The starting design is a 70-residue helical minibinder that lays its third helix across the target, an AraC effector-binding domain-containing protein from Chitinophagaceae. Every structure and binding effect described here is computed, and none is measured.

The target's sequence: MNIKTYPPLTVLSSIHQTTIAELQKFGPVMAELYAEAGRKSFINGPLHWIYYGMDGNPDTVFTLEIAIPVRKAFLSSRFRVKELDFFKAITFPHEGPWEQLPGSHAQIMERLAENHIPVTNECREVFLNINFAEPEKNMTEIQIGVSPGKTQNRPNARKRLLPVYI

The starting binder: GKTIEEYKEELRKLFKEAEESDNPEPIIEEMAKTAQKLLDLAKKLGEYGAIAYGVAKQLAIFAVYAFKRR

Predicted complex (target, then binder):
């Protein structure tokens, strides 16, 4: 298992509540995101699909963030330009068709549970190489967030409060 | 009727055609129809989850690549 800490990224993002069974509806959103970022030639890295609370069950409602790295911030009325924070994760390369990704996620989660590694609810799929004609050549990096929990890395600097002593 | 593998092969051909086309919209419509038939068959055979996940991503992400080719 390989633990990495990914640096902050500036992204153009769109956030949704969805299920696995409904993922097919995001084609128009994808096209709009790329049209906006592409008009300014700002795209600066691979597509990210970021999941918060996905558990592999087709009916579980989770948060999906679709994020495109951009080389600098700009104003967008339709989407959010934001900085993703540092991300500590166990990383797994996945070469092959995307229909095999659920099996890879399950295998990773089983190994993490067996090794008693605490995970966060955040995981990312980073599409390093996309080949529609030859899906066996797709390269997707699976990143499972790891943390000792809320108290070990918390509070985050954005909401940091001093303890109240009486 | 067609098998899951035959639908997958048909989709791969349609993706290639759309990627190479100057007018991909009709081909993208055919990809959506073929994908729905594949998903209906996968549901009937009890194989829906993983196939739906993969097909949904292919359609969603391909819209971007068809746009980039224009």
């Amino acid at each position: 298992m390989n633990i990495k800490t990914y640096p902050p990224l500036t992204v153009l993002s769109s956030i949704h509540q969805t299920t696995i069974a409904e993922l097919q509806k995001f084609g128009p959103v994808m096209a709009e995101l790329y049209a906006e970022a592409g008009r300014k030639s700002f795209i600066n890295g691979p597509l990210h699909w970021i999941y918060y609370g996905m558990d592999g069950n087709p009916d579980t409602v989770f948060t999906l963030e679709i994020a495109i790295p951009v080389r600098k911030a700009f104003l967008s009325s339709r989407f959010r330009v934001k900085e993703l924070d540092f991300f500590k994760a166990i990383t797994f390369p996945h070469e092959g068709p995307w229909e095999q990704l659920p099996g890879s996620h399950a295998q990773i989660m089983e190994r993490l549970a067996e090794n008693h590694i605490p995970v966060t609810n955040e995981c990312r799929e980073v599409f390093l190489n996309i080949n529609f004609a030859e899906p066996e050549k797709n390269m997707t990096e699976i990143q499972i967030g790891v943390s000792p929990g809320k108290t070990q890395n918390r509070p985050n600097a954005r909401k940091r409060l001093l303890p109240v002593y009486i | 009727g067609k098998t899951i593998e035959e639908y997958k092969e048909e989709l791969r051909k349609l993706f290639k055609e759309a990627e190479e086309s100057d007018n991909p919209e009709p081909i993208i419509e055919e990809m959506a129809k073929t994908a729905q038939k594949l998903l209906d068959l996968a549901k009937k055979l009890g194989e829906y989850g993983a196939i739906a996940y993969g097909v949904a991503k292919q359609l969603a992400i391909f819209a971007v690549y068809a746009f980039k080719r224009r």

Along that helix, the binder's Tyr53 and Lys57 make polar contacts with the target's Tyr51 and Glu125, while Ile61 sits against a largely aromatic patch formed by the target's Leu47, Trp98, Phe127 and Phe132. The first helix adds Lys8 and Arg12 to the interface. Each mutant is a change or set of changes to the incumbent, the best binder so far, and is judged against it.

How does K8M/K57A compare with the starting design? Lys8 forms a salt bridge with the target's Glu99. Lys57 forms another with the target's Glu125, hydrogen-bonds to Tyr51 and lies against Trp49, Trp98 and Phe127. The mutant is predicted to underperform the incumbent. It cannot be placed reliably on the target, plausibly because both salt bridges are gone, though the two changes cannot be weighed separately.

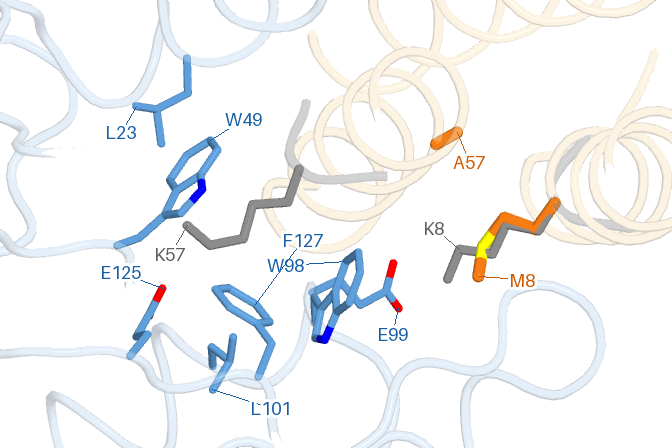
K57A and K8M overlaid on the earlier pose, with old side chains in gray, new ones in orange and target residues, including Trp98, Glu99 and Glu125, in blue. The close-ups each come from a single predicted structure, whose polar contacts are dashed; the discussion ignores those that don't recur across predictions.

Is binding lost with K57I/V64D? This replaces Lys57 again, along with Val64, which rests against the target's Met30 and Tyr34. Yes, predicted binding declines, and no dependable bound structure emerges. Isoleucine cannot pair with the target's Glu125, and aspartate brings a charge to a greasy surface, so either could be responsible.

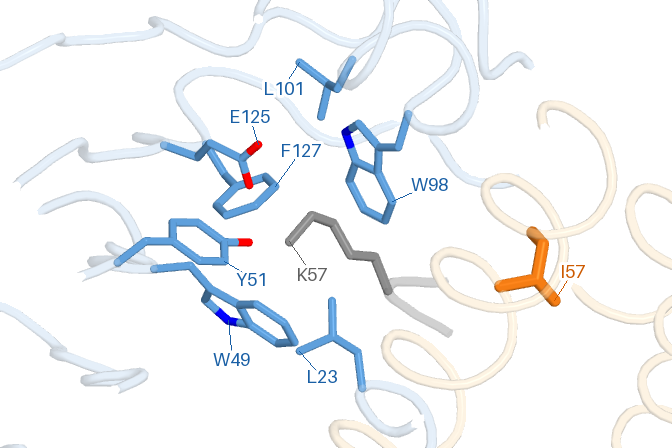
K57I overlaid on the earlier pose, near the target's Trp49, Tyr51, Trp98 and Glu125.

Should K57R be avoided? It keeps the positive charge that Lys57 offers the target's Glu125, in a different shape. Yes, modelled binding drops, and the binder's placement is uncertain. Charge alone appears insufficient: lysine's slim chain and compact tip probably fit between the target's aromatic rings better than arginine's broad guanidinium group.

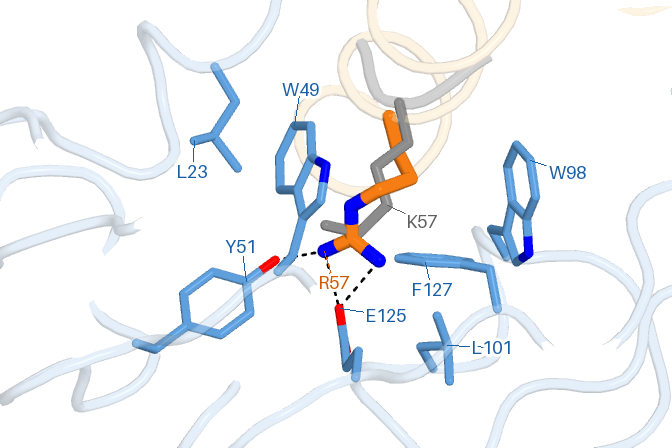
K57R among the target's Trp49, Tyr51, Trp98, Glu125 and Phe127.

What does A56N do to binding? The small Ala56 touches the target's Leu23 and Gln24. The effect is strongly favourable: predicted binding improves greatly, and this mutant becomes the incumbent. Asn56 keeps both contacts and adds hydrogen bonds to the target's Gln24 and to the backbone of Ile20 and Ala21. The binder's Leu59 and Ala60 now also meet Gln24, and its Gln58 reaches the target's Phe132. The amide probably anchors the helix by satisfying polar groups that a methyl cannot.

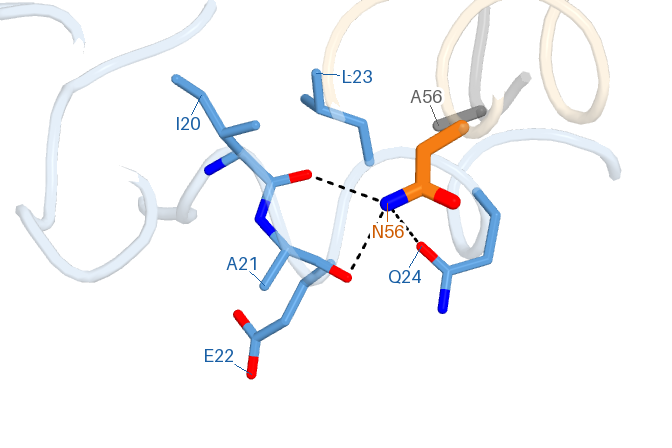
A56N beside the target's Ile20, Ala21, Leu23 and Gln24.

How does Q58E/A63E measure up to the new incumbent? Gln58 lies against the target's Trp98 and Phe132, and Ala63 against its Gly27. The mutant is expected to fall far short, and its position on the target is unresolved. An alanine facing a glycine suggests a close approach with little room for glutamate, but this pair does not isolate that change.

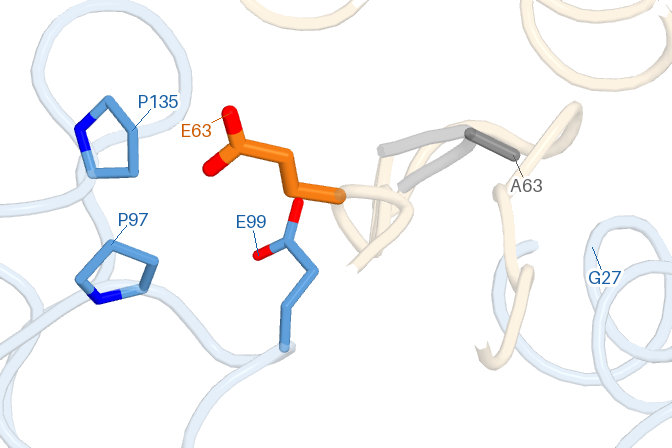
A63E overlaid on the earlier pose, with the target's Gly27, Pro97, Glu99 and Pro135.

Does E19Q/Y53F cost any binding? Glu19 only grazes the target's Phe132 and Ala133. Tyr53 nestles among the target's Ile20, Met54, Leu101 and Pro102 and hydrogen-bonds to Tyr51 and Glu125. No, predicted binding is about preserved, and the incumbent stays. Phe53 gives up the hydrogen bonds but still touches all those residues, and Gln19 remains peripheral. In this setting, the ring seems to supply much of what position 53 contributes.

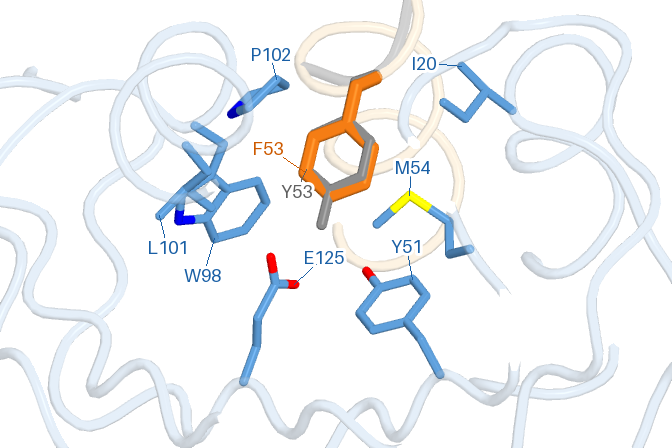
Y53F with the target's Ile20, Tyr51, Met54, Leu101, Pro102 and Glu125.

Is Y53F/I61F one to avoid? It removes the same hydroxyl and enlarges Ile61, which in the incumbent touches the target's Met30, Leu47, Trp49, Trp98, Phe127 and Phe132. Not necessarily: the prediction is roughly neutral, and neither change is kept. Phe61 additionally reaches the target's Ile130, but Asn56 loses its hydrogen bond to the target's Gln24, and Ala60 parts from the target's Phe26 and Trp49. Gains and losses may cancel.

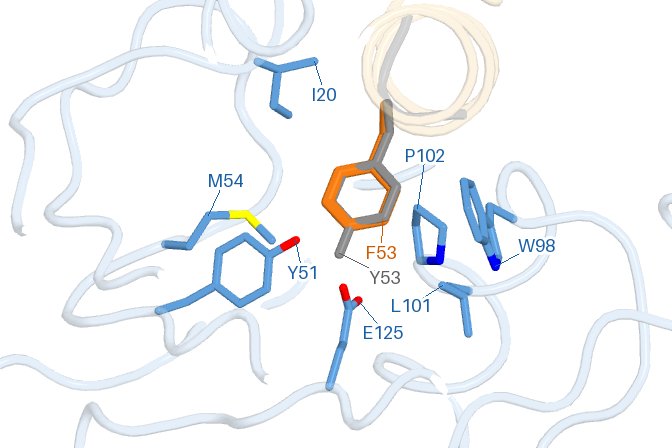
Y53F surrounded by the target's Ile20, Tyr51, Trp98, Leu101 and Glu125.

What is the effect of Y53W/Q58W? Tryptophans replace Tyr53, the partner of the target's Tyr51 and Glu125, and Gln58, the neighbour of its Trp98 and Phe132. It is very unfavourable: computed binding suffers badly. No trustworthy arrangement of the complex is found, perhaps because one or both of the bulky rings keep the helix from seating.

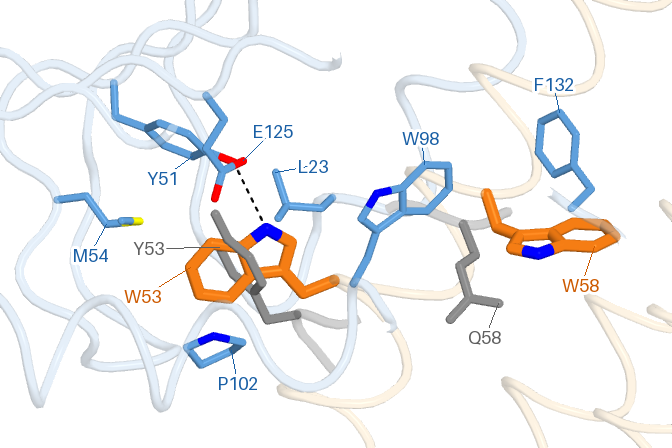
Y53W and Q58W with the target's Tyr51, Trp98, Glu125 and Phe132.

How does Y48Q/V64A fare against the incumbent? The binder's Tyr48 leans on the target's Ala21 and Pro58, and Val64 on its Met30 and Tyr34. The mutant is predicted to do much worse. Gln48 keeps just a faint contact with Pro58, and the binder's Gln58 leaves the target's Phe132, although Ala64 still meets both its partners. Shrinking side chains toward both ends of the helix probably buries less nonpolar surface, with each change's share unknown.

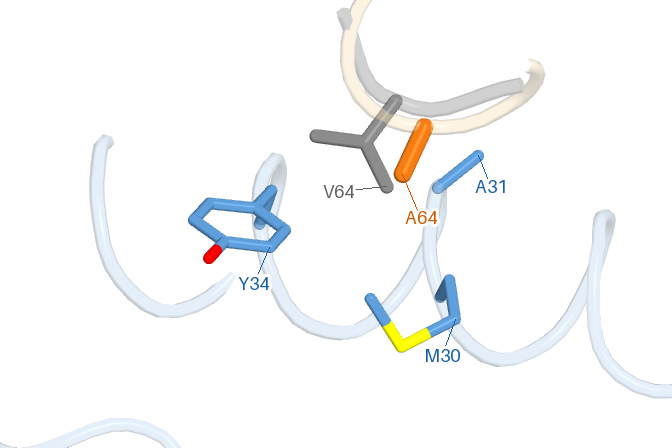
V64A facing the target's Met30, Ala31 and Tyr34.

Does binding fall with R12N/K57N? Arg12 contacts the target's Pro135, and Lys57 reaches past the aromatic rings to its Glu125. Yes, predicted binding declines steeply, leaving no reliable picture of the contacts. Asparagine is short and uncharged, so the result fits a need for lysine at position 57, though losing Arg12 may contribute.

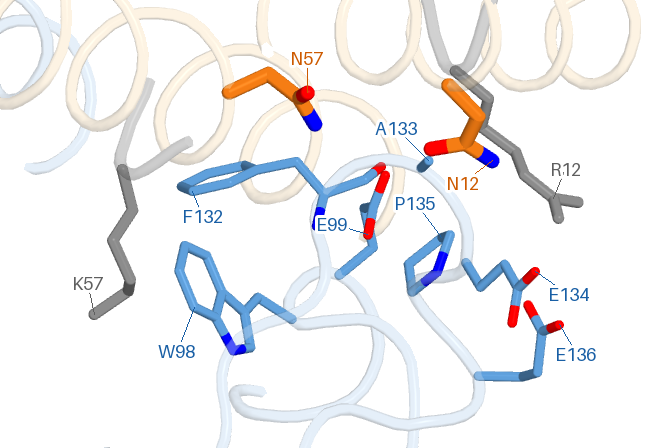
K57N and R12N overlaid on the earlier pose, with the target's Trp98, Phe132, Ala133 and Pro135.

Should a designer steer clear of L39K/Q58E? Leu39, on the second helix, has no lasting contact with the target, while Gln58 touches the target's Trp98 and Phe132. No, the pair boosts predicted binding, and both changes join A56N in the incumbent. Lys39 brushes the target's Gln24, Glu58 keeps the glutamine's neighbours, and Lys57 gains a contact with the target's Leu23. These small shifts do not clearly explain the gain. Since Glu58 is acceptable here, suspicion for the earlier Q58E/A63E loss falls more heavily on A63E.

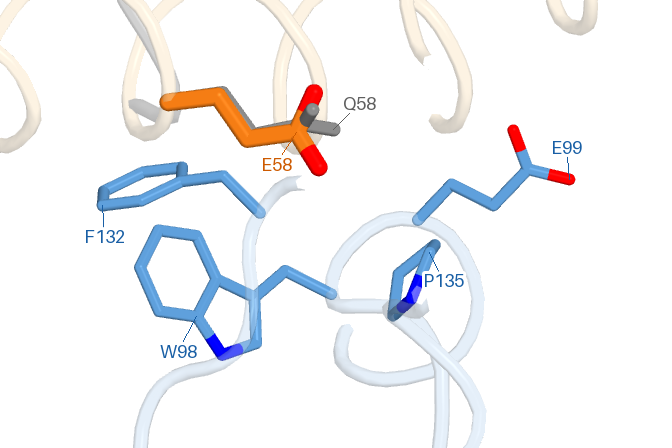
Q58E near the target's Trp98, Glu99, Phe132 and Pro135.

How does E19Q/Y53F affect this updated binder? Glu19 still skims the target's Phe132 and Ala133, and Tyr53 still hydrogen-bonds to its Tyr51 and Glu125. Very unfavourably: modelled binding suffers a large loss. Phe53 stays in its pocket without those bonds. Lys57, Glu58 and Ala60 lose touch with the target's Leu23, Phe132 and Phe26 respectively, while Lys68 picks up its Tyr34. The helix may have shifted, but the contacts do not settle why a previously neutral pair is so costly here.

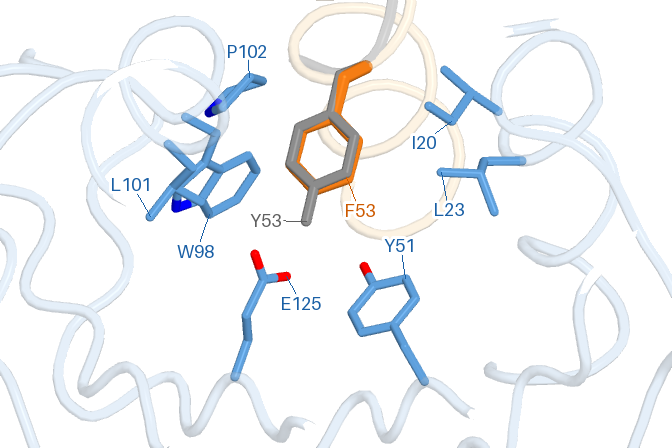
Y53F beside the target's Ile20, Leu23, Tyr51 and Glu125.

Where does E19Q/A63E stand relative to the incumbent? Glu19 sits at the fringe by the target's Phe132, and Ala63 directly against its Gly27. The mutant is predicted to trail by a wide margin and has no well-defined binding position. A second poor result with Glu63 strengthens the inference that a long, charged side chain does not fit there.

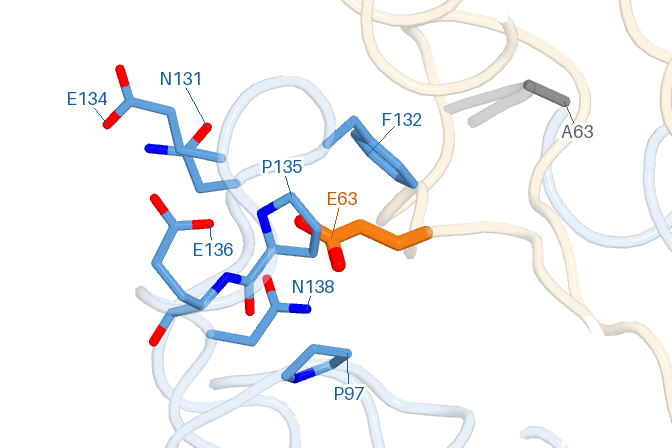
A63E overlaid on the earlier pose, with target residues including Pro97, Phe132 and Pro135.

Is binding weakened by E29K/A63E? This time the change opposite the target's Gly27 comes with a charge reversal at Glu29, a second-helix residue that makes no consistent target contact. Yes, expected binding declines sharply, and again the complex cannot be modelled with confidence. A63E has not been tested alone, but it is the common thread in three large losses.

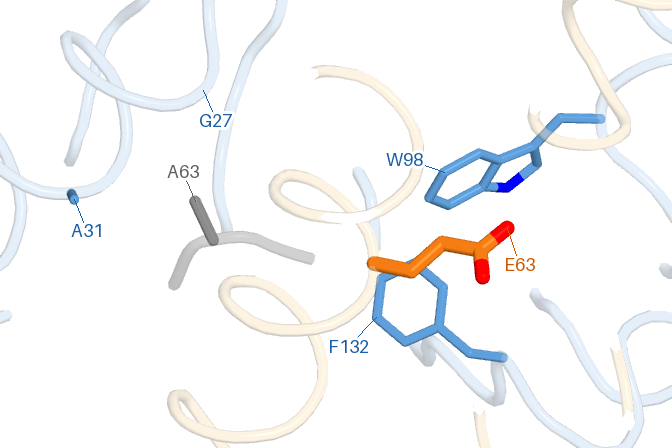
A63E overlaid on the earlier pose, with the target's Gly27, Ala31, Trp98 and Phe132.

Is there reason to avoid Y53F/F67A? Tyr53 bonds to the target's Tyr51 and Glu125, and Phe67 rests on its Ala35. Not necessarily: predicted binding is about level, and the incumbent is retained. Phe53 holds on to the ring's neighbours and adds the target's Leu23, while Ala67 makes only glancing contact with its Ala31. The large ring at position 67 seems dispensable, at least in this combination.

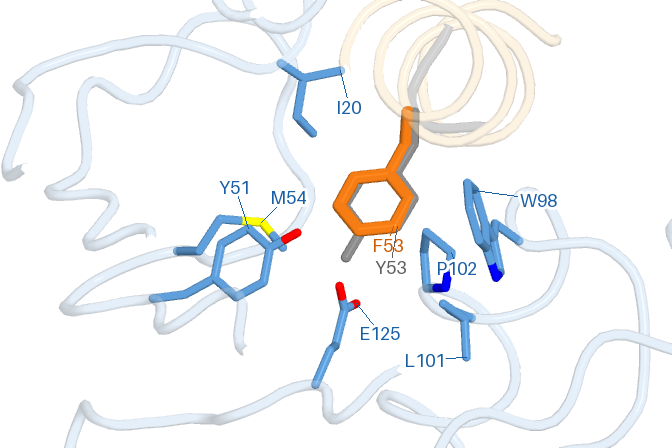
Y53F among the target's Ile20, Tyr51, Met54, Leu101 and Pro102.

What happens to binding with E19Q/I61F? Glu19 lies at the edge of the target's Phe132 loop, and Ile61 fills the hydrophobic patch around its Trp49, Trp98 and Phe127. The effect is neutral: computed binding is essentially unaltered, so the changes are not carried forward. Gln19 settles against the target's Phe132, Phe61 adds its Ile130, and Tyr53 and Lys68 reach its Leu23 and Tyr34. Meanwhile Glu58 loses the target's Phe132, and Ala60 its Phe26 and Trp49. Once more, this looks like an even trade.

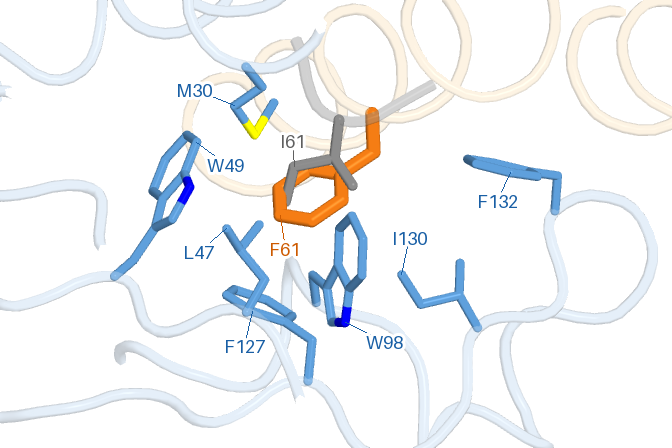
I61F with the target's Met30, Leu47, Trp49, Trp98, Phe127, Ile130 and Phe132.

How does I61F alone compare with the incumbent? The same isoleucine in the hydrophobic patch is replaced, with Glu19 left in place. The mutant is predicted to underperform severely, and its placement on the target is unreliable. Phenylalanine may be a marginal fit whose tolerance depends on other changes, but there are no dependable contacts to confirm that.

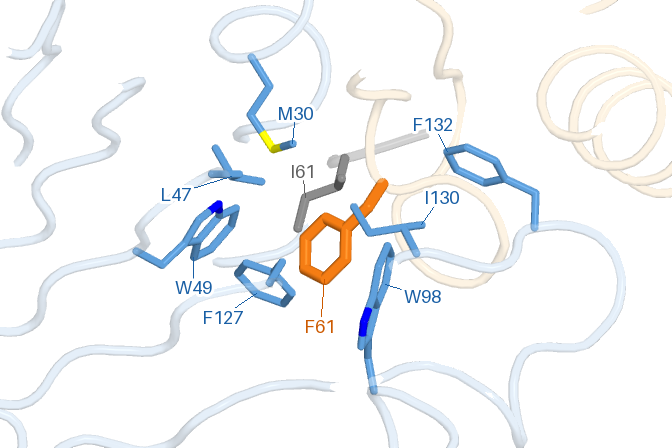
I61F amid target residues including Leu47, Trp49, Trp98 and Phe127.

The best design overall is L39K/A56N/Q58E, which has a confidently modelled interface and is predicted to bind far better than the start.

Its sequence: GKTIEEYKEELRKLFKEAEESDNPEPIIEEMAKTAQKLKDLAKKLGEYGAIAYGVNKELAIFAVYAFKRR

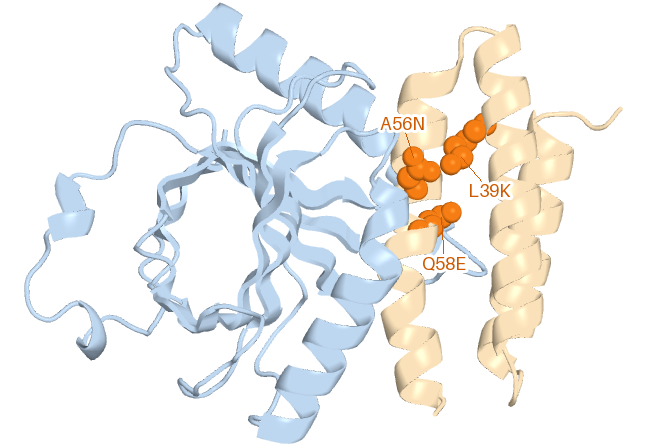
The whole final complex, with the target in pale blue, the binder in pale orange and side chains that differ from the start as orange spheres.

For this target, the predictions favour a closely seated helix with well-placed polar groups among its hydrophobic contacts. The clearest gain comes from asparagine at binder position 56, which hydrogen-bonds to the target's Gln24 and the backbone of Ile20 and Ala21. Position 57 calls for lysine, running past aromatic rings to the target's Tyr51 and Glu125, and even arginine falls short there. Tyrosine at 53 and isoleucine at 61 are the safest choices, since mutants carrying phenylalanine at either range from neutral to much worse.

Paired changes give less certain guidance. The predictions favour Lys39 together with Glu58, a small residue at 63 opposite the target's Gly27, and keeping the nonpolar contacts of Tyr48 and Val64, while Phe67 appears to matter less. They argue against glutamate at 63, tryptophans at 53 and 58 together, and assuming that a change tolerated in one version of the binder will be tolerated in the next.